# Substitutions in a nanobody directed at L-2-amino-thiazoline-4-carboxylic acid hydrolase

The target was L-2-amino-thiazoline-4-carboxylic acid hydrolase from the Terrabacteria group.

Target sequence: MKRSYIEESFDEMAREASADRADALVRKMQERLSVLRRENADASKERMRHLESQILPSIAAYETLQDVMPKEEAFLAIHACVESNAWKKRKGFERLMHVPGMYRLMPWVFAKGTRASFNEAAGFEADEIQIGDGVWRIDMAKCPYYDVCGAYGCPELCGCFCDSDDICYADLHPKLIWHRTKTLGRGDDCCDFSLRIEGR

Starting nanobody, numbered sequentially along the chain: QVQLQESGGGLVQAGGSLRLSCAASERIDSIFSMGWYRQAPGKEREFVATIISSGSTVYADSVKGRFTISRDNAKNTVYLQMNSLKPEDTAVYYCAAFEIIDGKFNVYWGQGTQVTVSS

Predicted starting complex, target first:
Amino acid sequence: MKRSYIEESFDEMAREASADRADALVRKMQERLSVLRRENADASKERMRHLESQILPSIAAYETLQDVMPKEEAFLAIHACVESNAWKKRKGFERLMHVPGMYRLMPWVFAKGTRASFNEAAGFEADEIQIGDGVWRIDMAKCPYYDVCGAYGCPELCGCFCDSDDICYADLHPKLIWHRTKTLGRGDDCCDFSLRIEGR
Amino acid sequence: QVQLQESGGGLVQAGGSLRLSCAASERIDSIFSMGWYRQAPGKEREFVATIISSGSTVYADSVKGRFTISRDNAKNTVYLQMNSLKPEDTAVYYCAAFEIIDGKFNVYWGQGTQVTVSS
């Protein structure tokens, strides 16, 4: 059974927070995660993939760290963990950008990925404003990262995942322009994602 | 895993036509796109054309309107119809296949086929 990257990192987070209490924090985080999994056991396969990989482990870790530190410090610990993983993912995209002309295909890669992984079955609602002619432009009006973090009383965690998108996708190639100005987490009506080839 | 075999290259006079073929060794269910690149002596490999699994096509500006990419899924084969050829089109043409599996990208290259356009 493969643990999420957040679970893999939590032992170190707990030890850095309180060496004397680290084992208890790890046990509490795992017990909390088990409860969260049971409460969401009816989720679709598509939704569960997002819940298990990032959302639920982040909530469990964030809550558990607050036993030994202020909320603001716990947030920064989770944020740093998510950012570190985003930089690892970005390295894969950077290698892909070395293929000549690959930047021309990226809007279609994003369209395929969004339709496969960020769909209604997972709890997303996307309006495809423009797909084609070197443009991937969508408005995401509903997002399980926002919804589930909000339902568990920690809507601020959504920002960790929003920031990770910028890390993964901004400035991958000089001719490939990533843009987003609105987020659900900040109270906007949507996330206004855009990836476009320069001049389009 | 995926092996690509190009054919159809050769010598042709300016204004002439050639059709390149690229056969893939395996089913293309995981292949996101197949396409053509070229490399002239002393230059870097450059993008020519690609066809995406959905059927959408992308062309380099220098070949748009003269080259047509197409696909036969039953034969796992992609074609490049090259019309109105110019000496500047002289290059080794490489087939490439881009595979996306579980968010991981793999790129496969053929060995290349020479296209020479004489004045």

All structures and changes in binding were computational predictions, not laboratory measurements.

## 1. Serine 56 to asparagine

The first design changed serine 56, a CDR2 residue lying against the target's Trp108, to asparagine. Predicted affinity increased, and the substitution was carried forward. Asn56 touched the same tryptophan, and its larger amide side chain may have covered the ring better.

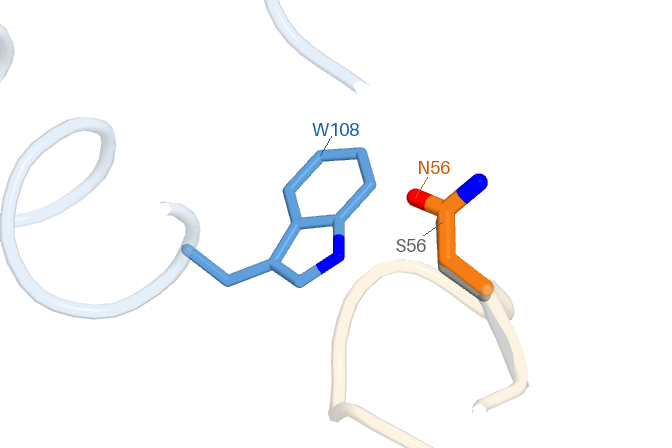
Serine 56 to asparagine beside Trp108, with the old side chain gray, the new one orange and the target residue blue. Dashes in these pictures mark polar contacts in a single prediction; the description keeps to bonds found in a majority of the models.

## 2. Phenylalanine 98 to valine and valine 107 to tryptophan

In CDR3, phenylalanine 98, which contacted target Leu96, Met102 and Val109, became valine, while valine 107, which grazed Leu96 and Val99, became tryptophan. The pair was predicted to destabilize the complex severely and was dropped. No reliable binding arrangement emerged. Lost packing at position 98 or crowding at 107 could have been responsible.

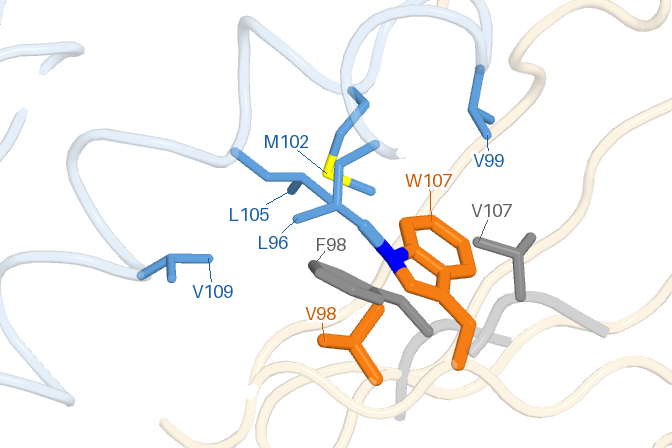
Phenylalanine 98 to valine and valine 107 to tryptophan, with target Leu96, Val99, Met102, Leu105 and Val109.

## 3. Isoleucine 52 to leucine

Isoleucine 52 in CDR2, which rested on target Trp108, was changed to leucine. Predicted affinity was essentially unchanged, so isoleucine stayed. Leu52 still met Trp108, as binder Val58 now did, but binder Tyr37 lost its hydrogen bond to the backbone of target Pro100. Either isomer apparently supplied enough nonpolar surface.

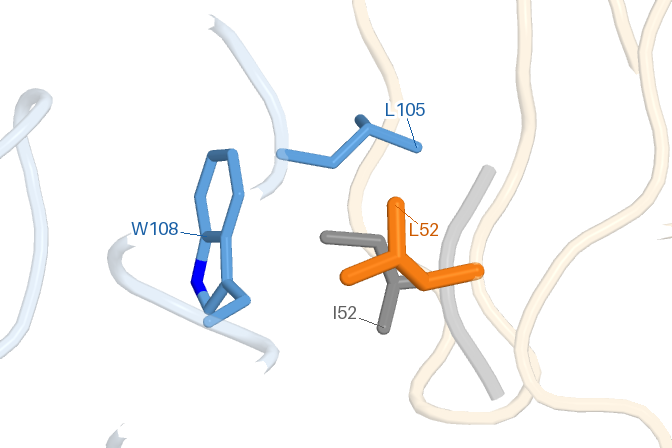
Isoleucine 52 to leucine, with target Leu105 and Trp108.

## 4. Serine 33 to asparagine

Serine 33 in CDR1, only lightly in contact with target Leu105, became asparagine. This design underperformed in silico by a wide margin and was set aside. The nanobody could not be placed with confidence, perhaps because a larger polar group fitted poorly beside the leucine.

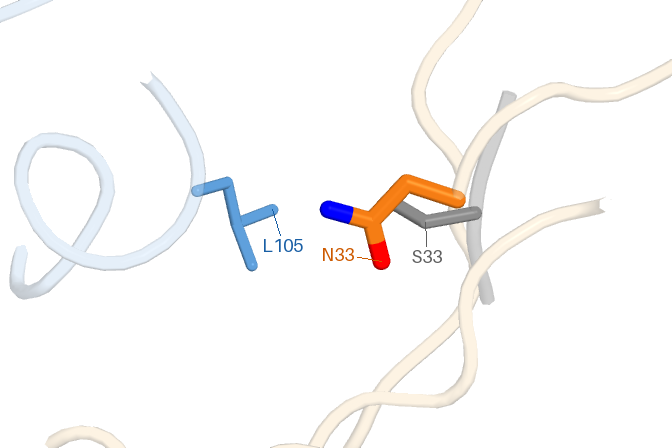
Serine 33 to asparagine, laid onto the earlier design's pose, with target Leu105.

## 5. Phenylalanine 98 to leucine

Phenylalanine 98, the CDR3 partner of target Leu96, Met102 and Val109, was changed to leucine. Predicted affinity increased sharply, making this the best design so far.

Leu98 retained only Met102, while binder Phe105 gained contact with Val109. Binder Tyr37 lost its packing and hydrogen bond to target Pro100, and binder Lys64 approached the similarly charged target Arg200. These contacts did not readily explain the gain, although a smaller, flexible side chain may have let CDR3 settle more comfortably.

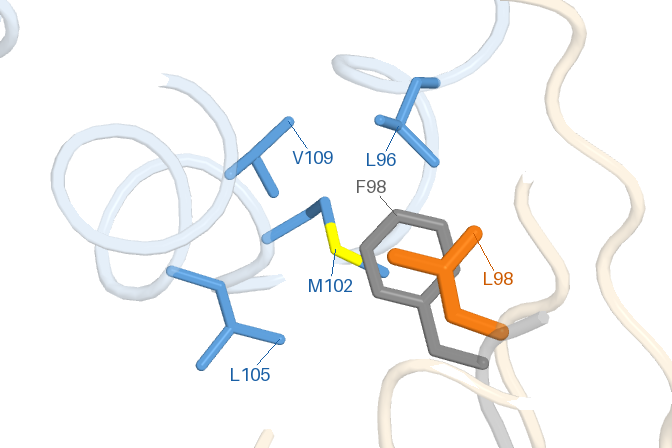
Phenylalanine 98 to leucine, with target Leu96, Met102, Leu105 and Val109.

## 6. Phenylalanine 32 to methionine

Methionine replaced phenylalanine 32 in CDR1, whose ring lay against target Trp108, Val109 and Lys112. The substitution was expected to hurt binding greatly and was not kept. No dependable model of the complex resulted, suggesting that a flexible chain could not replace the broad, rigid ring on this helix.

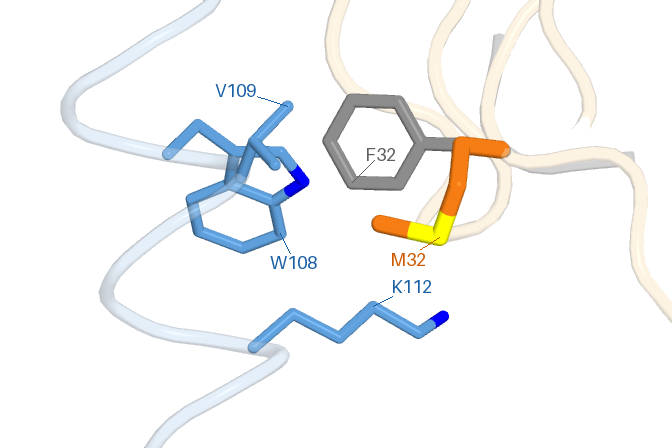
Phenylalanine 32 to methionine, with target Trp108, Val109 and Lys112.

## 7. Asparagine 56 to serine and asparagine 106 to arginine

This design returned asparagine 56, on target Trp108, to serine and changed asparagine 106, a CDR3 residue without a consistent target contact, to arginine. Predicted affinity decreased steeply, and both asparagines were retained. Ser56 still touched Trp108, and Arg106 found no lasting partner. Undoing the first substitution probably contributed, but its cost could not be separated from that of the added charge.

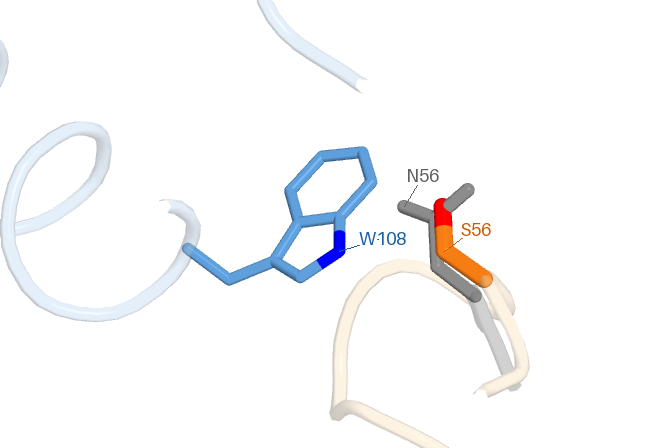
Asparagine 56 to serine, with target Trp108.

## 8. Phenylalanine 32 to methionine and tyrosine 59 to aspartate

Phenylalanine 32, against target Trp108, Val109 and Lys112, became methionine, and tyrosine 59 in CDR2, which brushed target Arg104, became aspartate. In silico, the combination greatly underperformed the best design so far and was discarded. Its binding geometry was uncertain. Met32 alone had produced a large decline, so Asp59 need not have been at fault.

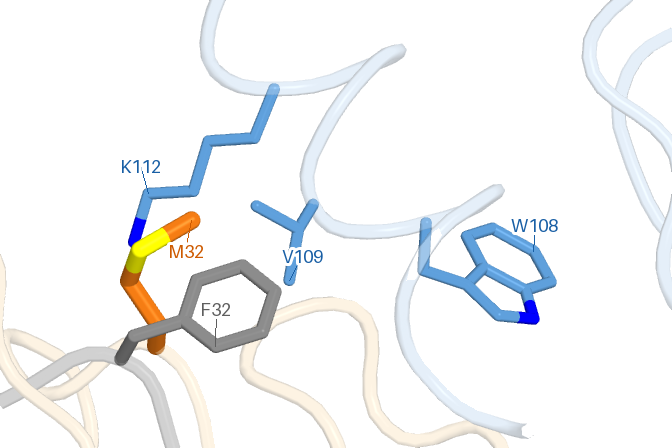
Phenylalanine 32 to methionine in the paired design, with target Trp108, Val109 and Lys112.

## 9. Tyrosine 59 to glutamate

Tyrosine 59, with its marginal contact to target Arg104, was next changed to glutamate. The substitution was expected neither to help nor to hurt and was not adopted. Glu59 likewise only skimmed Arg104, binder Val58 lost contact with that arginine, and binder Lys64 moved away from target Arg200. No salt bridge appeared, consistent with a peripheral position.

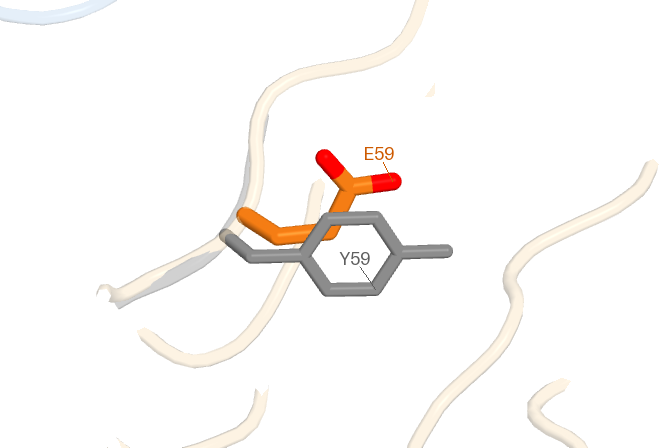
Tyrosine 59 to glutamate, with no target residue near enough to be drawn.

## 10. Asparagine 56 to aspartate and glutamate 99 to aspartate

Aspartate replaced both asparagine 56, which lay on target Trp108, and glutamate 99 in CDR3, which had no persistent target contact. Predicted affinity stayed about level, and neither substitution was carried forward. Asp56 kept the packing and added a hydrogen bond to Trp108, which binder Val58 also reached, while Asp99 remained unengaged. The cost of partly removing water from a charged group may have offset the new bond.

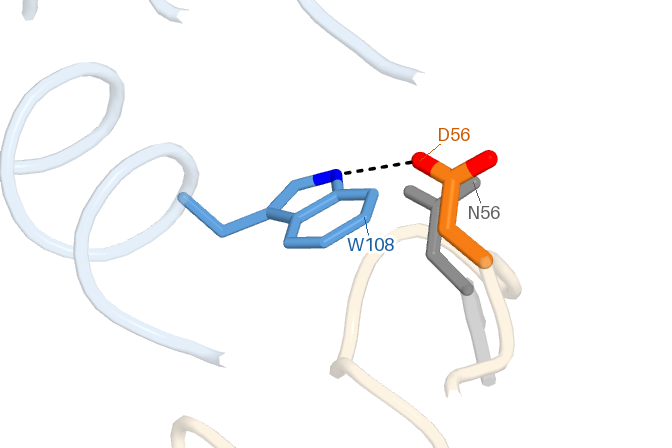
Asparagine 56 to aspartate, with target Trp108.

## 11. Asparagine 56 to phenylalanine

Asparagine 56, still against target Trp108, was changed to phenylalanine. A large decrease in predicted affinity followed, so asparagine remained. Phe56 also touched Trp108, and binder Lys64 no longer sat near target Arg200, neither of which accounted for the decline. The position may suit a compact polar group better than a bulky ring.

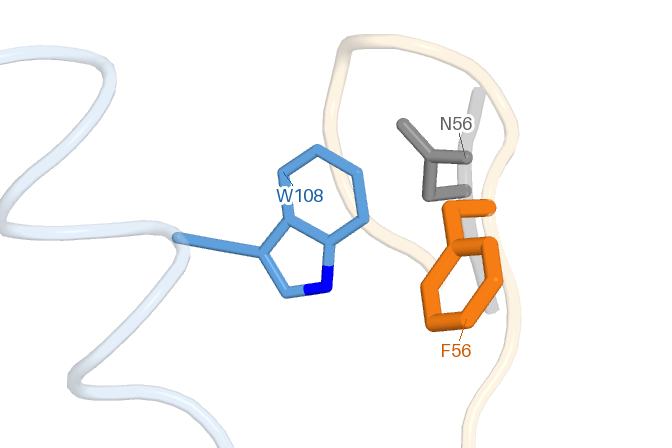
Asparagine 56 to phenylalanine, with target Trp108.

## 12. Isoleucine 52 to aspartate

Isoleucine 52, another CDR2 neighbor of target Trp108, became aspartate. This was predicted to destabilize the complex strongly and was rejected. The nanobody had no well-defined placement. Since leucine had been tolerated, the likely cause was the exchange of nonpolar packing for a charge against the tryptophan.

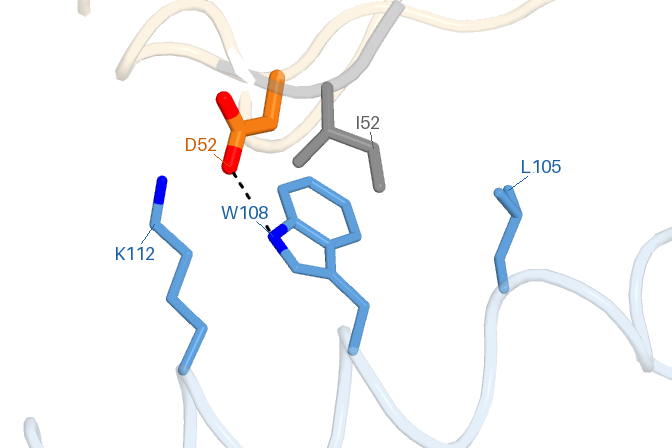
Isoleucine 52 to aspartate, with target Leu105, Trp108 and Lys112.

## 13. Phenylalanine 32 to isoleucine and valine 58 to proline

Phenylalanine 32, which covered target Trp108, Val109 and Lys112, became isoleucine, and valine 58 in CDR2, which met target Arg104 and Leu105, became proline. The design underperformed heavily in silico and went no further. No trustworthy interface was obtained. Removing the ring may have cost packing, or proline may have distorted the backbone, but neither substitution was tested alone.

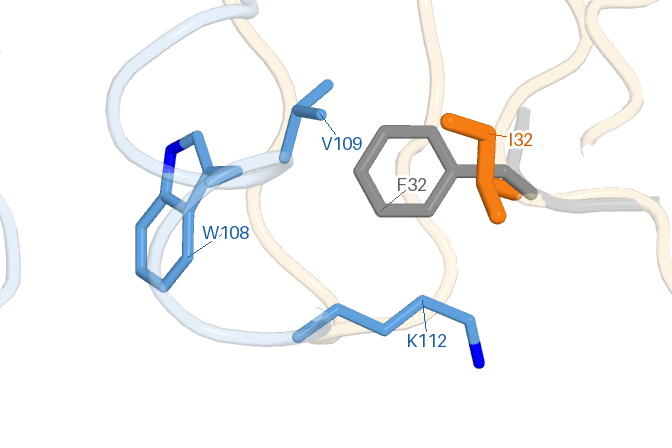
Phenylalanine 32 to isoleucine, laid onto the earlier design's pose, with target Trp108, Val109 and Lys112.

## 14. Threonine 50 to methionine and serine 54 to aspartate

In CDR2, threonine 50, which contacted target Leu105, became methionine, and serine 54, which had no regular target partner, became aspartate. Together they were predicted to stabilize the complex, and both were kept.

Met50 lay against Leu105, and Asp54 just reached target Trp108. Binder Tyr37 regained its hydrogen bond to the backbone of target Pro100, and binder Ser53 formed one with target Lys112. Methionine may have matched the nonpolar leucine better, and aspartate may have complemented the helix's positive charges, but their contributions were not separable.

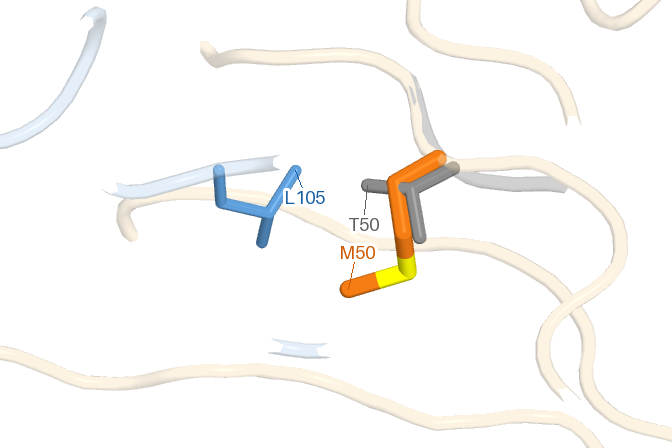
Threonine 50 to methionine, with target Leu105.

## 15. Serine 33 to tryptophan

Serine 33, at the edge of contact with target Leu105, was changed to tryptophan. Predicted affinity decreased greatly, and serine was retained. No convincing bound arrangement was found. Because both polar and aromatic enlargements had fared poorly, limited space was the likeliest explanation.

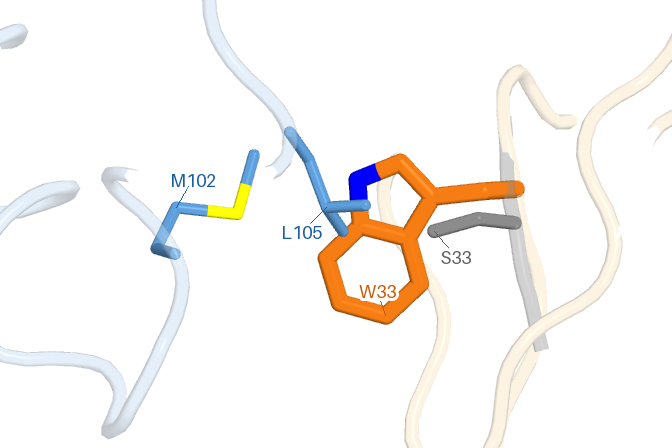
Serine 33 to tryptophan, with target Met102 and Leu105.

## What the predictions favored

Design 14 was the best overall and far outperformed the starting nanobody in silico. It combined threonine 50 to methionine, serine 54 to aspartate, serine 56 to asparagine and phenylalanine 98 to leucine.

Final sequence: QVQLQESGGGLVQAGGSLRLSCAASERIDSIFSMGWYRQAPGKEREFVAMIISDGNTVYADSVKGRFTISRDNAKNTVYLQMNSLKPEDTAVYYCAALEIIDGKFNVYWGQGTQVTVSS

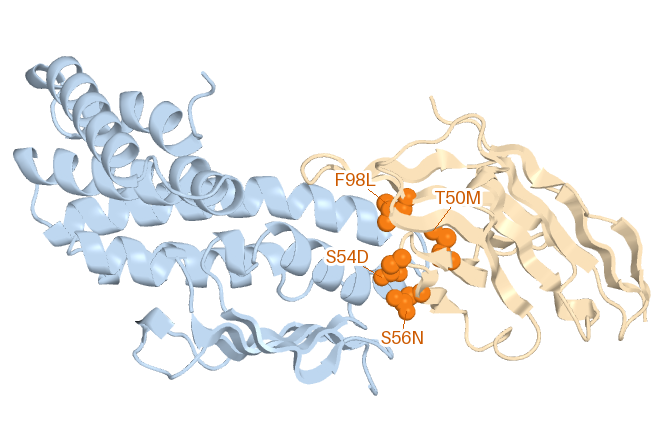
The final complex, with the target pale blue, the binder pale orange and side chains that differ from the start as orange spheres.

The predictions favored a largely nonpolar binder surface along the target helix from Arg104 to Lys112. On the binder, this meant an aromatic ring at position 32, isoleucine or leucine at 52, and a compact polar residue such as asparagine at 56, all around target Trp108. Binder Phe47, Met50 and Val58 covered target Leu105, although Met50 was assessed only alongside Asp54.

In CDR3, leucine was preferred to phenylalanine at 98, while Ile100 met target Val109 and Phe105 lay against target Gly92, Phe93 and Leu96. Framework Tyr37 and Trp109 contacted the target loop at Val99, and hydrogen bonds from binder Tyr37 and Ser53 completed the modelled interface. Of these positions, only 98 was varied.

The predictions argued against enlarging the binder's Ser33, removing the ring at 32, placing a negative charge at 52 or introducing a bulky aromatic at 56.